Mutating a minibinder against an SseB N-terminal domain protein

The target was an SseB protein N-terminal domain-containing protein from Thermodesulfobacteriota.

Target sequence: MTELDKALELFVEDDKNQAPYYDLVLNSDFYIPVHAEEGAKGEQEITAKDSIVPLVLSAEDEDYLMLFETKERLLAWADESVCYVIVSGDAIAQMTPPKLNWALNVGTKFQKQFVPDEIAWLQEIIQKVAELTPEGGDEEIDEDADLCSEGLGES

Starting binder: NSSWSSSGISKRAMEELKELIKLTKEAEKIFKVLEKEIEKVEKELEEAKKKDPEEAKKLEKKLKELRRERAYYFARYPGEEFKEYNEKVLN

Predicted complex (target, then binder):
Amino acid sequence: MTELDKALELFVEDDKNQAPYYDLVLNSDFYIPVHAEEGAKGEQEITAKDSIVPLVLSAEDEDYLMLFETKERLLAWADESVCYVIVSGDAIAQMTPPKLNWALNVGTKFQKQFVPDEIAWLQEIIQKVAELTPEGGDEEIDEDADLCSEGLGES
Amino acid sequence: NSSWSSSGISKRAMEELKELIKLTKEAEKIFKVLEKEIEKVEKELEEAKKKDPEEAKKLEKKLKELRRERAYYFARYPGEEFKEYNEKVLN
Repeated sequence: MTELDKALELFVEDDKNQAPYYDLVLNSDFYIPVHAEEGAKGEQEITAKDSIVPLVLSAEDEDYLMLFETKERLLAWADESVCYVIVSGDAIAQMTPPKLNWALNVGTKFQKQFVPDEIAWLQEIIQKVAELTPEGGDEEIDEDADLCSEGLGES
Repeated sequence: NSSWSSSGISKRAMEELKELIKLTKEAEKIFKVLEKEIEKVEKELEEAKKKDPEEAKKLEKKLKELRRERAYYFARYPGEEFKEYNEKVLN
């Protein structure tokens, strides 16, 4: 049982415990099934990012990205060999397009669907934390957090 | 991307995803019922605090149980009401 699993158990007991659960989601790593790379011919080594294609399943007229906290959970669900990547929750949230759901730990008692509005809320949390990154007198860490505004209306 | 399809995934694996989706929709119905019941009990508690300390104690215990149930179903069903619920709970 992972720390995220323990946080979910506390969350279901009292919704005051929701923040720790979502904080762990953003700070944990997840196994994400991916398609084997295709189309590498002629565009070899363009970028590593462009060669990784997450598996997205369609069900009930919506699309789902599968997330598993452990390799064992992914393999139990897939029931066969699969390619995967390991990505942090905050990176996954930032890469998730607006209409995509997550399905976490499917087939376990810790399973949870994350809907697009929930993921958008996580993206807002990430942005808010980035804006609050301390300027600790030196302002060295978050270069893009409006610390070098030379122009007006920088968006 | 919307152009991706579920190739190579077994029927069992797909059915497990569909079961999670079904459970999530079912939990939404229960969550909505609990939300209405909690609002009712909150109003009754507000009145009882002014007039009847023993009834207020009973209602506080009932409310605690209802909120525990609501948390269980909310954690399983984030639904379209996710923002509305978080705004109410956080405010």

Every structure and binding outcome here was predicted by computer, not measured.

The first candidate carried M14I and E16D in binder helix 1, where M14 had rested against target L57 and E16 against target W77. The predicted call was no difference, so the starting design remained the current lead. I14 lost touch with the target and D16 only grazed it, suggesting that neither original contact was essential.

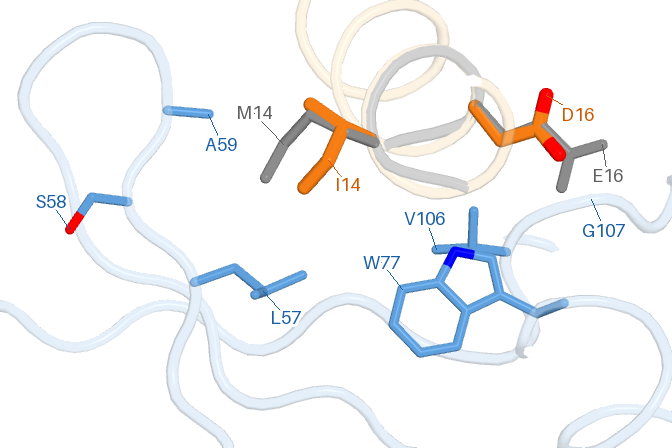
E16D and M14I near target L57 and W77, with old side chains gray, new ones orange and target residues blue. Here and below, any dashes link polar atoms that lie close in one sampled model; only those that persist from model to model count as bonds in the text.

Next came S5L and E16T. Loop residue S5 had skimmed target H35, L55 and V56, while E16 lay against W77. Checked in silico, the pair looked like a wash. L5 found no lasting partner, and T16 hydrogen-bonded to W77, perhaps just trading one modest contact for another.

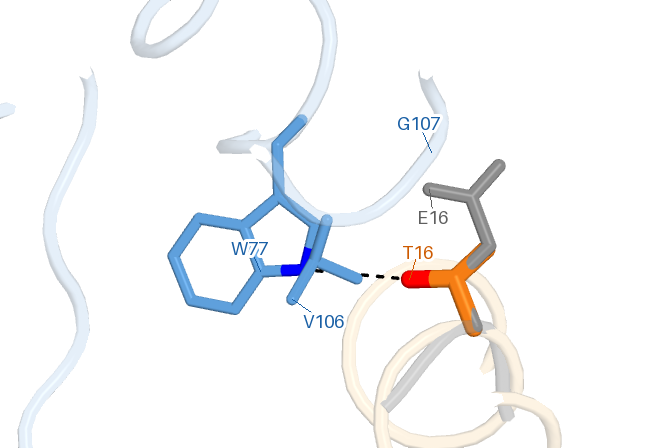
E16T with target W77, V106 and G107.

R12I in helix 1 was paired with R68N in helix 2. R12 had hydrogen-bonded to the backbone of target A76 and W77 and formed a salt bridge with D79; R68 had brushed target V12 and E13. Predicted affinity showed no departure from the current lead. N68 stayed marginal and I12 lost the arginine's contacts, so that polar network apparently contributed little.

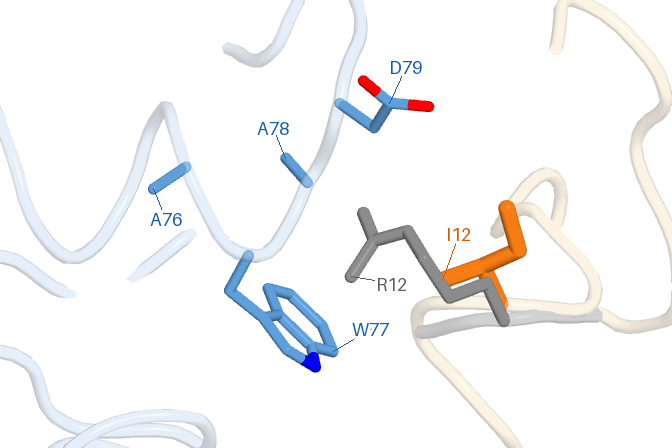
R12I beside target A76, W77 and D79.

W4Y and A71S followed. W4, in the N-terminal loop, had no stable contact, and A71 in helix 2 sat against target D14 and D15. The predicted call was better, and this became the current lead. Y4 hydrogen-bonded to the backbone of target S81, while S71 kept alanine's contacts and added a hydrogen bond to the D15 backbone. Either new hydroxyl could have helped.

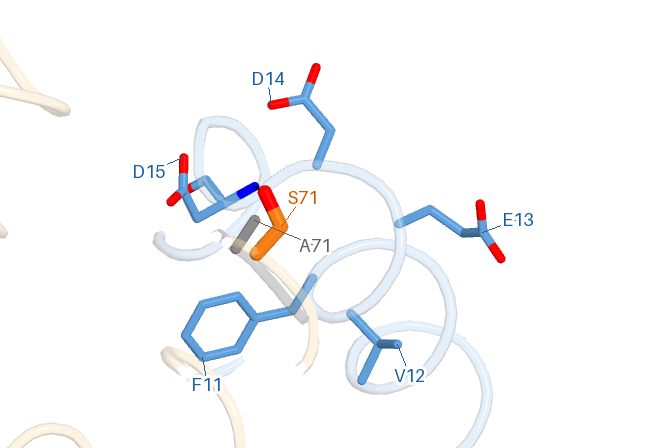
A71S beside target D14 and D15.

The next candidate combined A13I and F74L. A13 in helix 1 had nestled against target W77, hydrogen-bonding through its own backbone, and F74 in helix 2 had touched target F11 and D15. In silico, this looked like a downgrade. L74 kept the same partners, but I13 lost the backbone bond, and binder I9 and R12 lost contacts nearby. Branched isoleucine may have crowded W77, though F74L could share the blame.

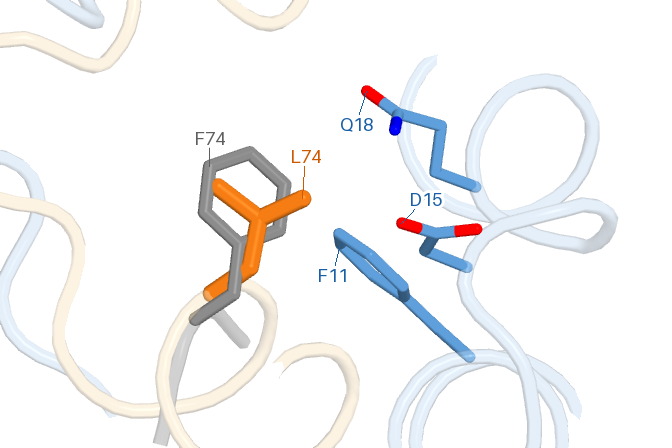
F74L with target F11, D15 and Q18.

S5R and K83Y changed a loop serine without a regular partner and a helix 3 lysine salt-bridged to target E124. Predicted affinity stayed level with the current lead. R5 remained unengaged, while Y83 lay against target W121 and E124, possibly making up for the lost charge pair with ring packing.

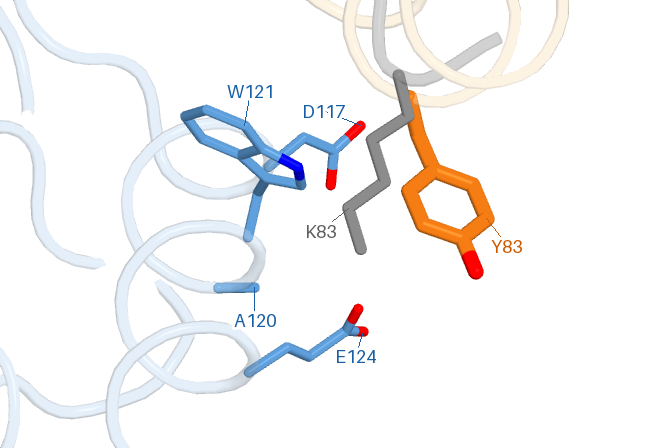
K83Y near target W121 and E124.

Then came Y72H and P78V. Y72 in helix 2 had touched target V12 and shared a backbone-to-backbone hydrogen bond with it; P78, in the following loop, met target E118. The computed call was no difference. The replacements preserved these contacts, which probably did not require those particular side chains.

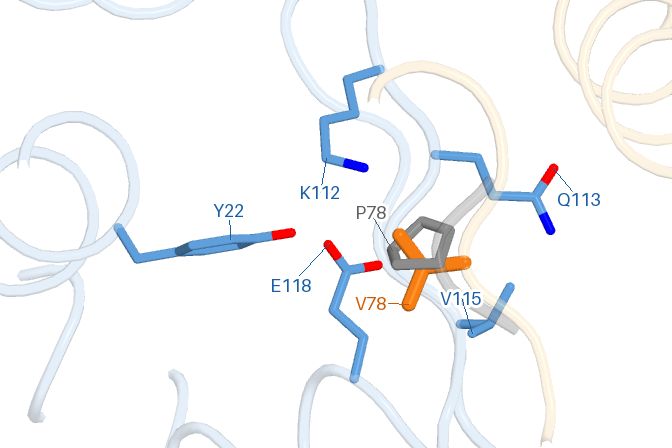
P78V near target V115 and E118.

S71A undid the earlier serine mutation, alongside R76Q in helix 2. S71 had contacted target D14 and bonded to the D15 backbone, and R76 had bonded to the backbone of target Q111. The modelled result was a wash. Both hydrogen bonds disappeared, leaving A71 against D15 and Q76 against target V12. That cast doubt on serine alone explaining the earlier gain.

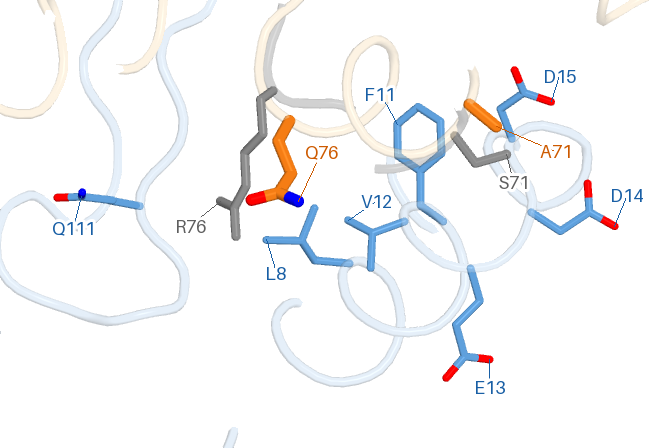
S71A and R76Q with target V12, D14, D15 and Q111.

R12K and L23Y both fell in helix 1. R12 had engaged target A76, W77 and D79, whereas L23 had only skirted target Q111. Expected affinity did not shift. K12 retained just the bond to the A76 backbone and Y23 remained peripheral, again suggesting that the D79 salt bridge was dispensable.

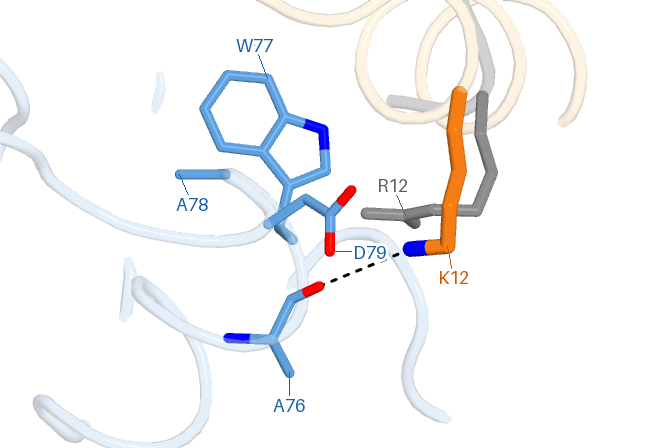
R12K beside target A76, W77 and D79.

S6R came with L90F. Loop residue S6 had grazed target H35, and L90, at the end of helix 3, had touched target Q18. The predicted call was a tie. R6 made no persistent contact, while F90 spread across target Q18, A19 and W121. Those contacts did not explain the flat result.

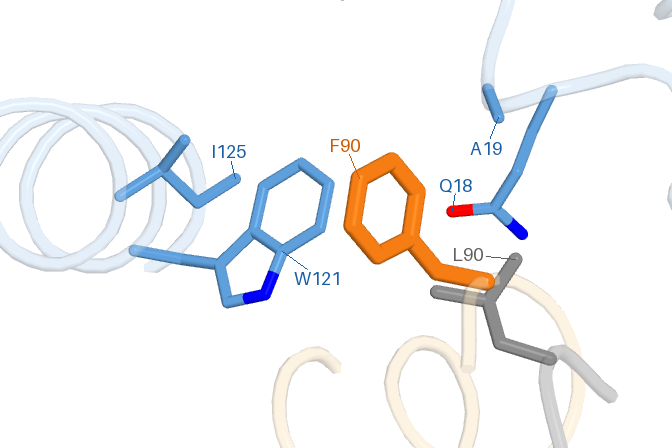
L90F with target Q18, A19 and W121.

S6F changed the same serine near target H35, together with V89H in helix 3, where valine had leaned on target D15 and K16. Checked in silico, the candidate came out even. F6 settled against hydrophobic target L55 and V82, but H89 disengaged, so a gain and a loss may have cancelled.

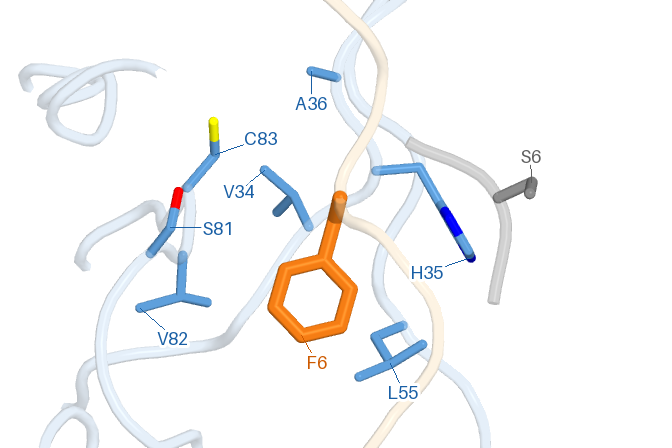
S6F near target H35, L55 and V82, with the old binder overlaid on the new pose.

G8N and A75G were next. Loop residue G8 had brushed target E80. A75 in helix 2 had fitted against target F11 and V12, with its backbone hydrogen-bonded to K112. Predicted affinity matched the current lead. N8 stayed marginal and G75 kept only faint contacts, so alanine's methyl group seemed optional.

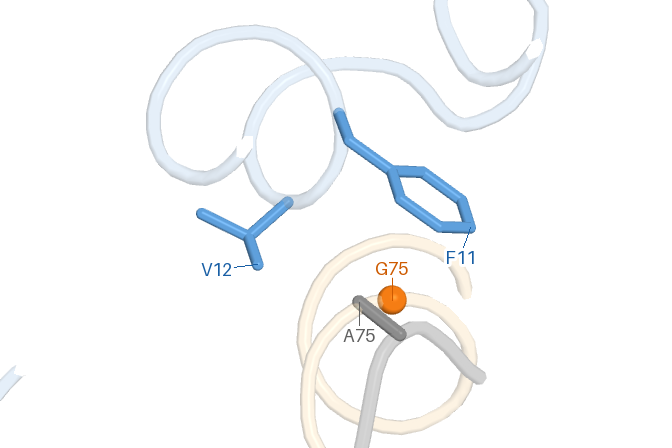
A75G facing target F11 and V12.

R12F was combined with N86E. R12 had its polar links to target A76, W77 and D79, and N86 in helix 3 had hydrogen-bonded to target Q18. The call, as predicted, was no change. F12 merely rested against D79, while E86 kept the Q18 bond and touched target W121. Like asparagine, glutamate can accept a hydrogen bond, which probably made the exchange easy.

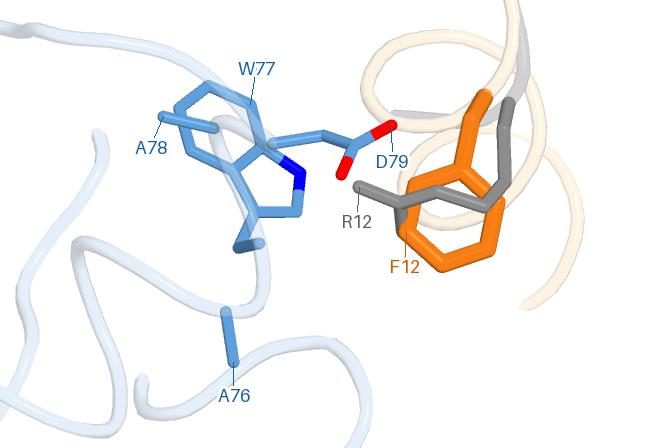
R12F beside target A76, W77 and D79.

R68K and Y72K put lysines into helix 2. In the current lead, R68 formed a salt bridge with target E13, and Y72 had both packing and a backbone bond with target V12. In silico, it was another wash. K68 scarcely reached E13, and K72 lost the bond but still touched V12, perhaps because lysine's hydrocarbon stem could stand in for the ring.

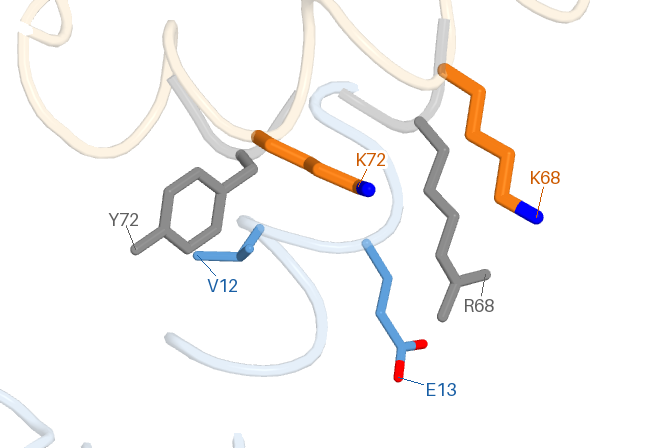
Y72K and R68K with target V12 and E13.

R68Q and P78Q again replaced the arginine paired with target E13, plus the proline against target E118. Computed affinity held steady. Q68 only skimmed target V12, while Q78 kept the E118 contact and hydrogen-bonded to target Y22. The E13 salt bridge, like others here, seemed to be worth little.

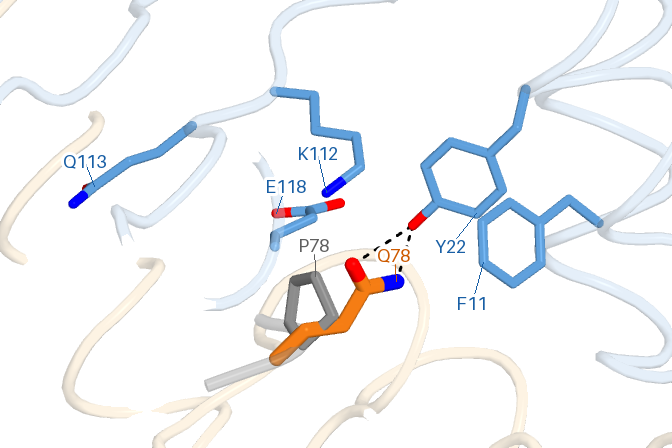
P78Q with target Y22 and E118.

S5M and A75L changed the unengaged loop serine and the alanine tucked against target F11 and V12. The predicted call was worse. M5 found no partner. L75 contacted target L8, F11 and K112 but left V12, and binder Y72 lost its backbone bond to V12. Since position 5 had tolerated other large residues, the likelier cause was leucine wedging helix 2 away.

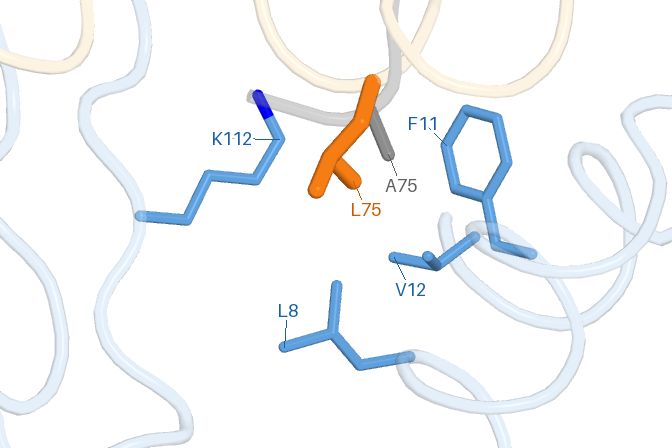
A75L among target L8, F11, V12 and K112.

G8Y and S71D replaced the glycine near target E80 and the serine that touched target D14 and bonded to D15. Modelled binding looked like a downgrade. Y8 stayed marginal, but D71 brought a negative charge close to D15. Binder Y72 lost its backbone bond to target V12, and binder F74 left target F11. Repulsion was the plausible cause, although it was not isolated.

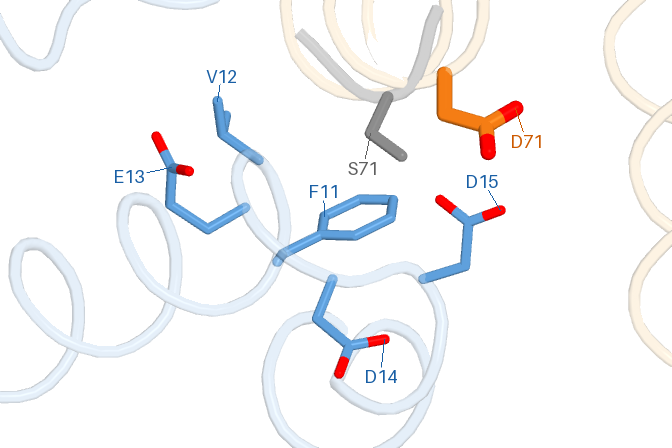
S71D beside target D14 and D15.

S6A and A13G changed the serine grazing target H35 and the alanine that touched and hydrogen-bonded to target W77. Predicted affinity showed a large improvement, making this the current lead. A6 still only grazed H35, while G13 gave up the packing but kept the backbone bond. Farther away, binder R76 gained a backbone-to-backbone bond with target Q113, and binder Y77 bonded to target Q111. Removing the methyl may have let the binder seat better, consistent with the isoleucine result, but a contribution from S6A could not be excluded.

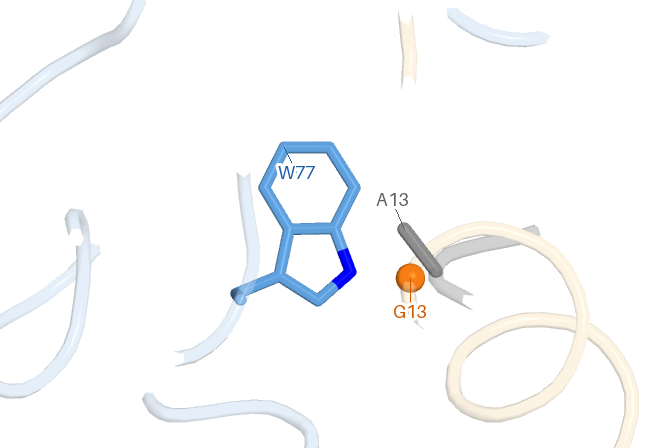
A13G next to target W77.

That candidate was the best overall, carrying W4Y, S6A, A13G and A71S. It was predicted to bind far better than the start, with a confidently modelled interface.

Final binder: NSSYSASGISKRGMEELKELIKLTKEAEKIFKVLEKEIEKVEKELEEAKKKDPEEAKKLEKKLKELRRERSYYFARYPGEEFKEYNEKVLN

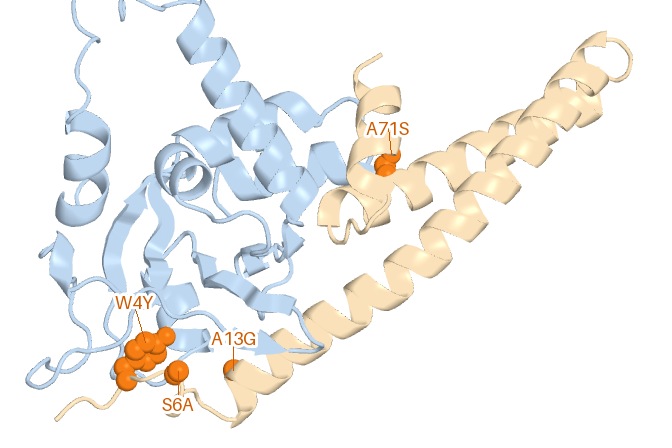
The final complex, with the target pale blue, the binder pale orange and mutated side chains as orange spheres.

For this target, the predictions favored a close fit with small residues at the tight spots. That meant glycine at binder position 13 against target W77, alanine or glycine at 75 facing target F11 and V12, and uncharged serine or alanine at 71 beside target D14 and D15. Each of these preferences was inferred from paired mutations.

Hydrophobic side chains carried much of the remaining modelled interface. Binder I9, L17, L20 and I21 covered the target surface around L55, L57, Y64, M66 and A103, binder F74 met target F11, and binder F82 met target V115 and W121. Polar anchors joined binder T24, R76 and Y77 to target Q111 or Q113, binder Y85 to target D15, and binder N86 to target Q18. Most of these positions were never varied, so their importance rested on the structures alone.

The predictions gave little reward for salt bridges at binder positions 12, 68 and 83, or for larger side chains at 5, 6 and 90. They argued against bulk at 13 or 75 and a negative charge at 71, each of which coincided with a lost backbone hydrogen bond to target W77 or V12.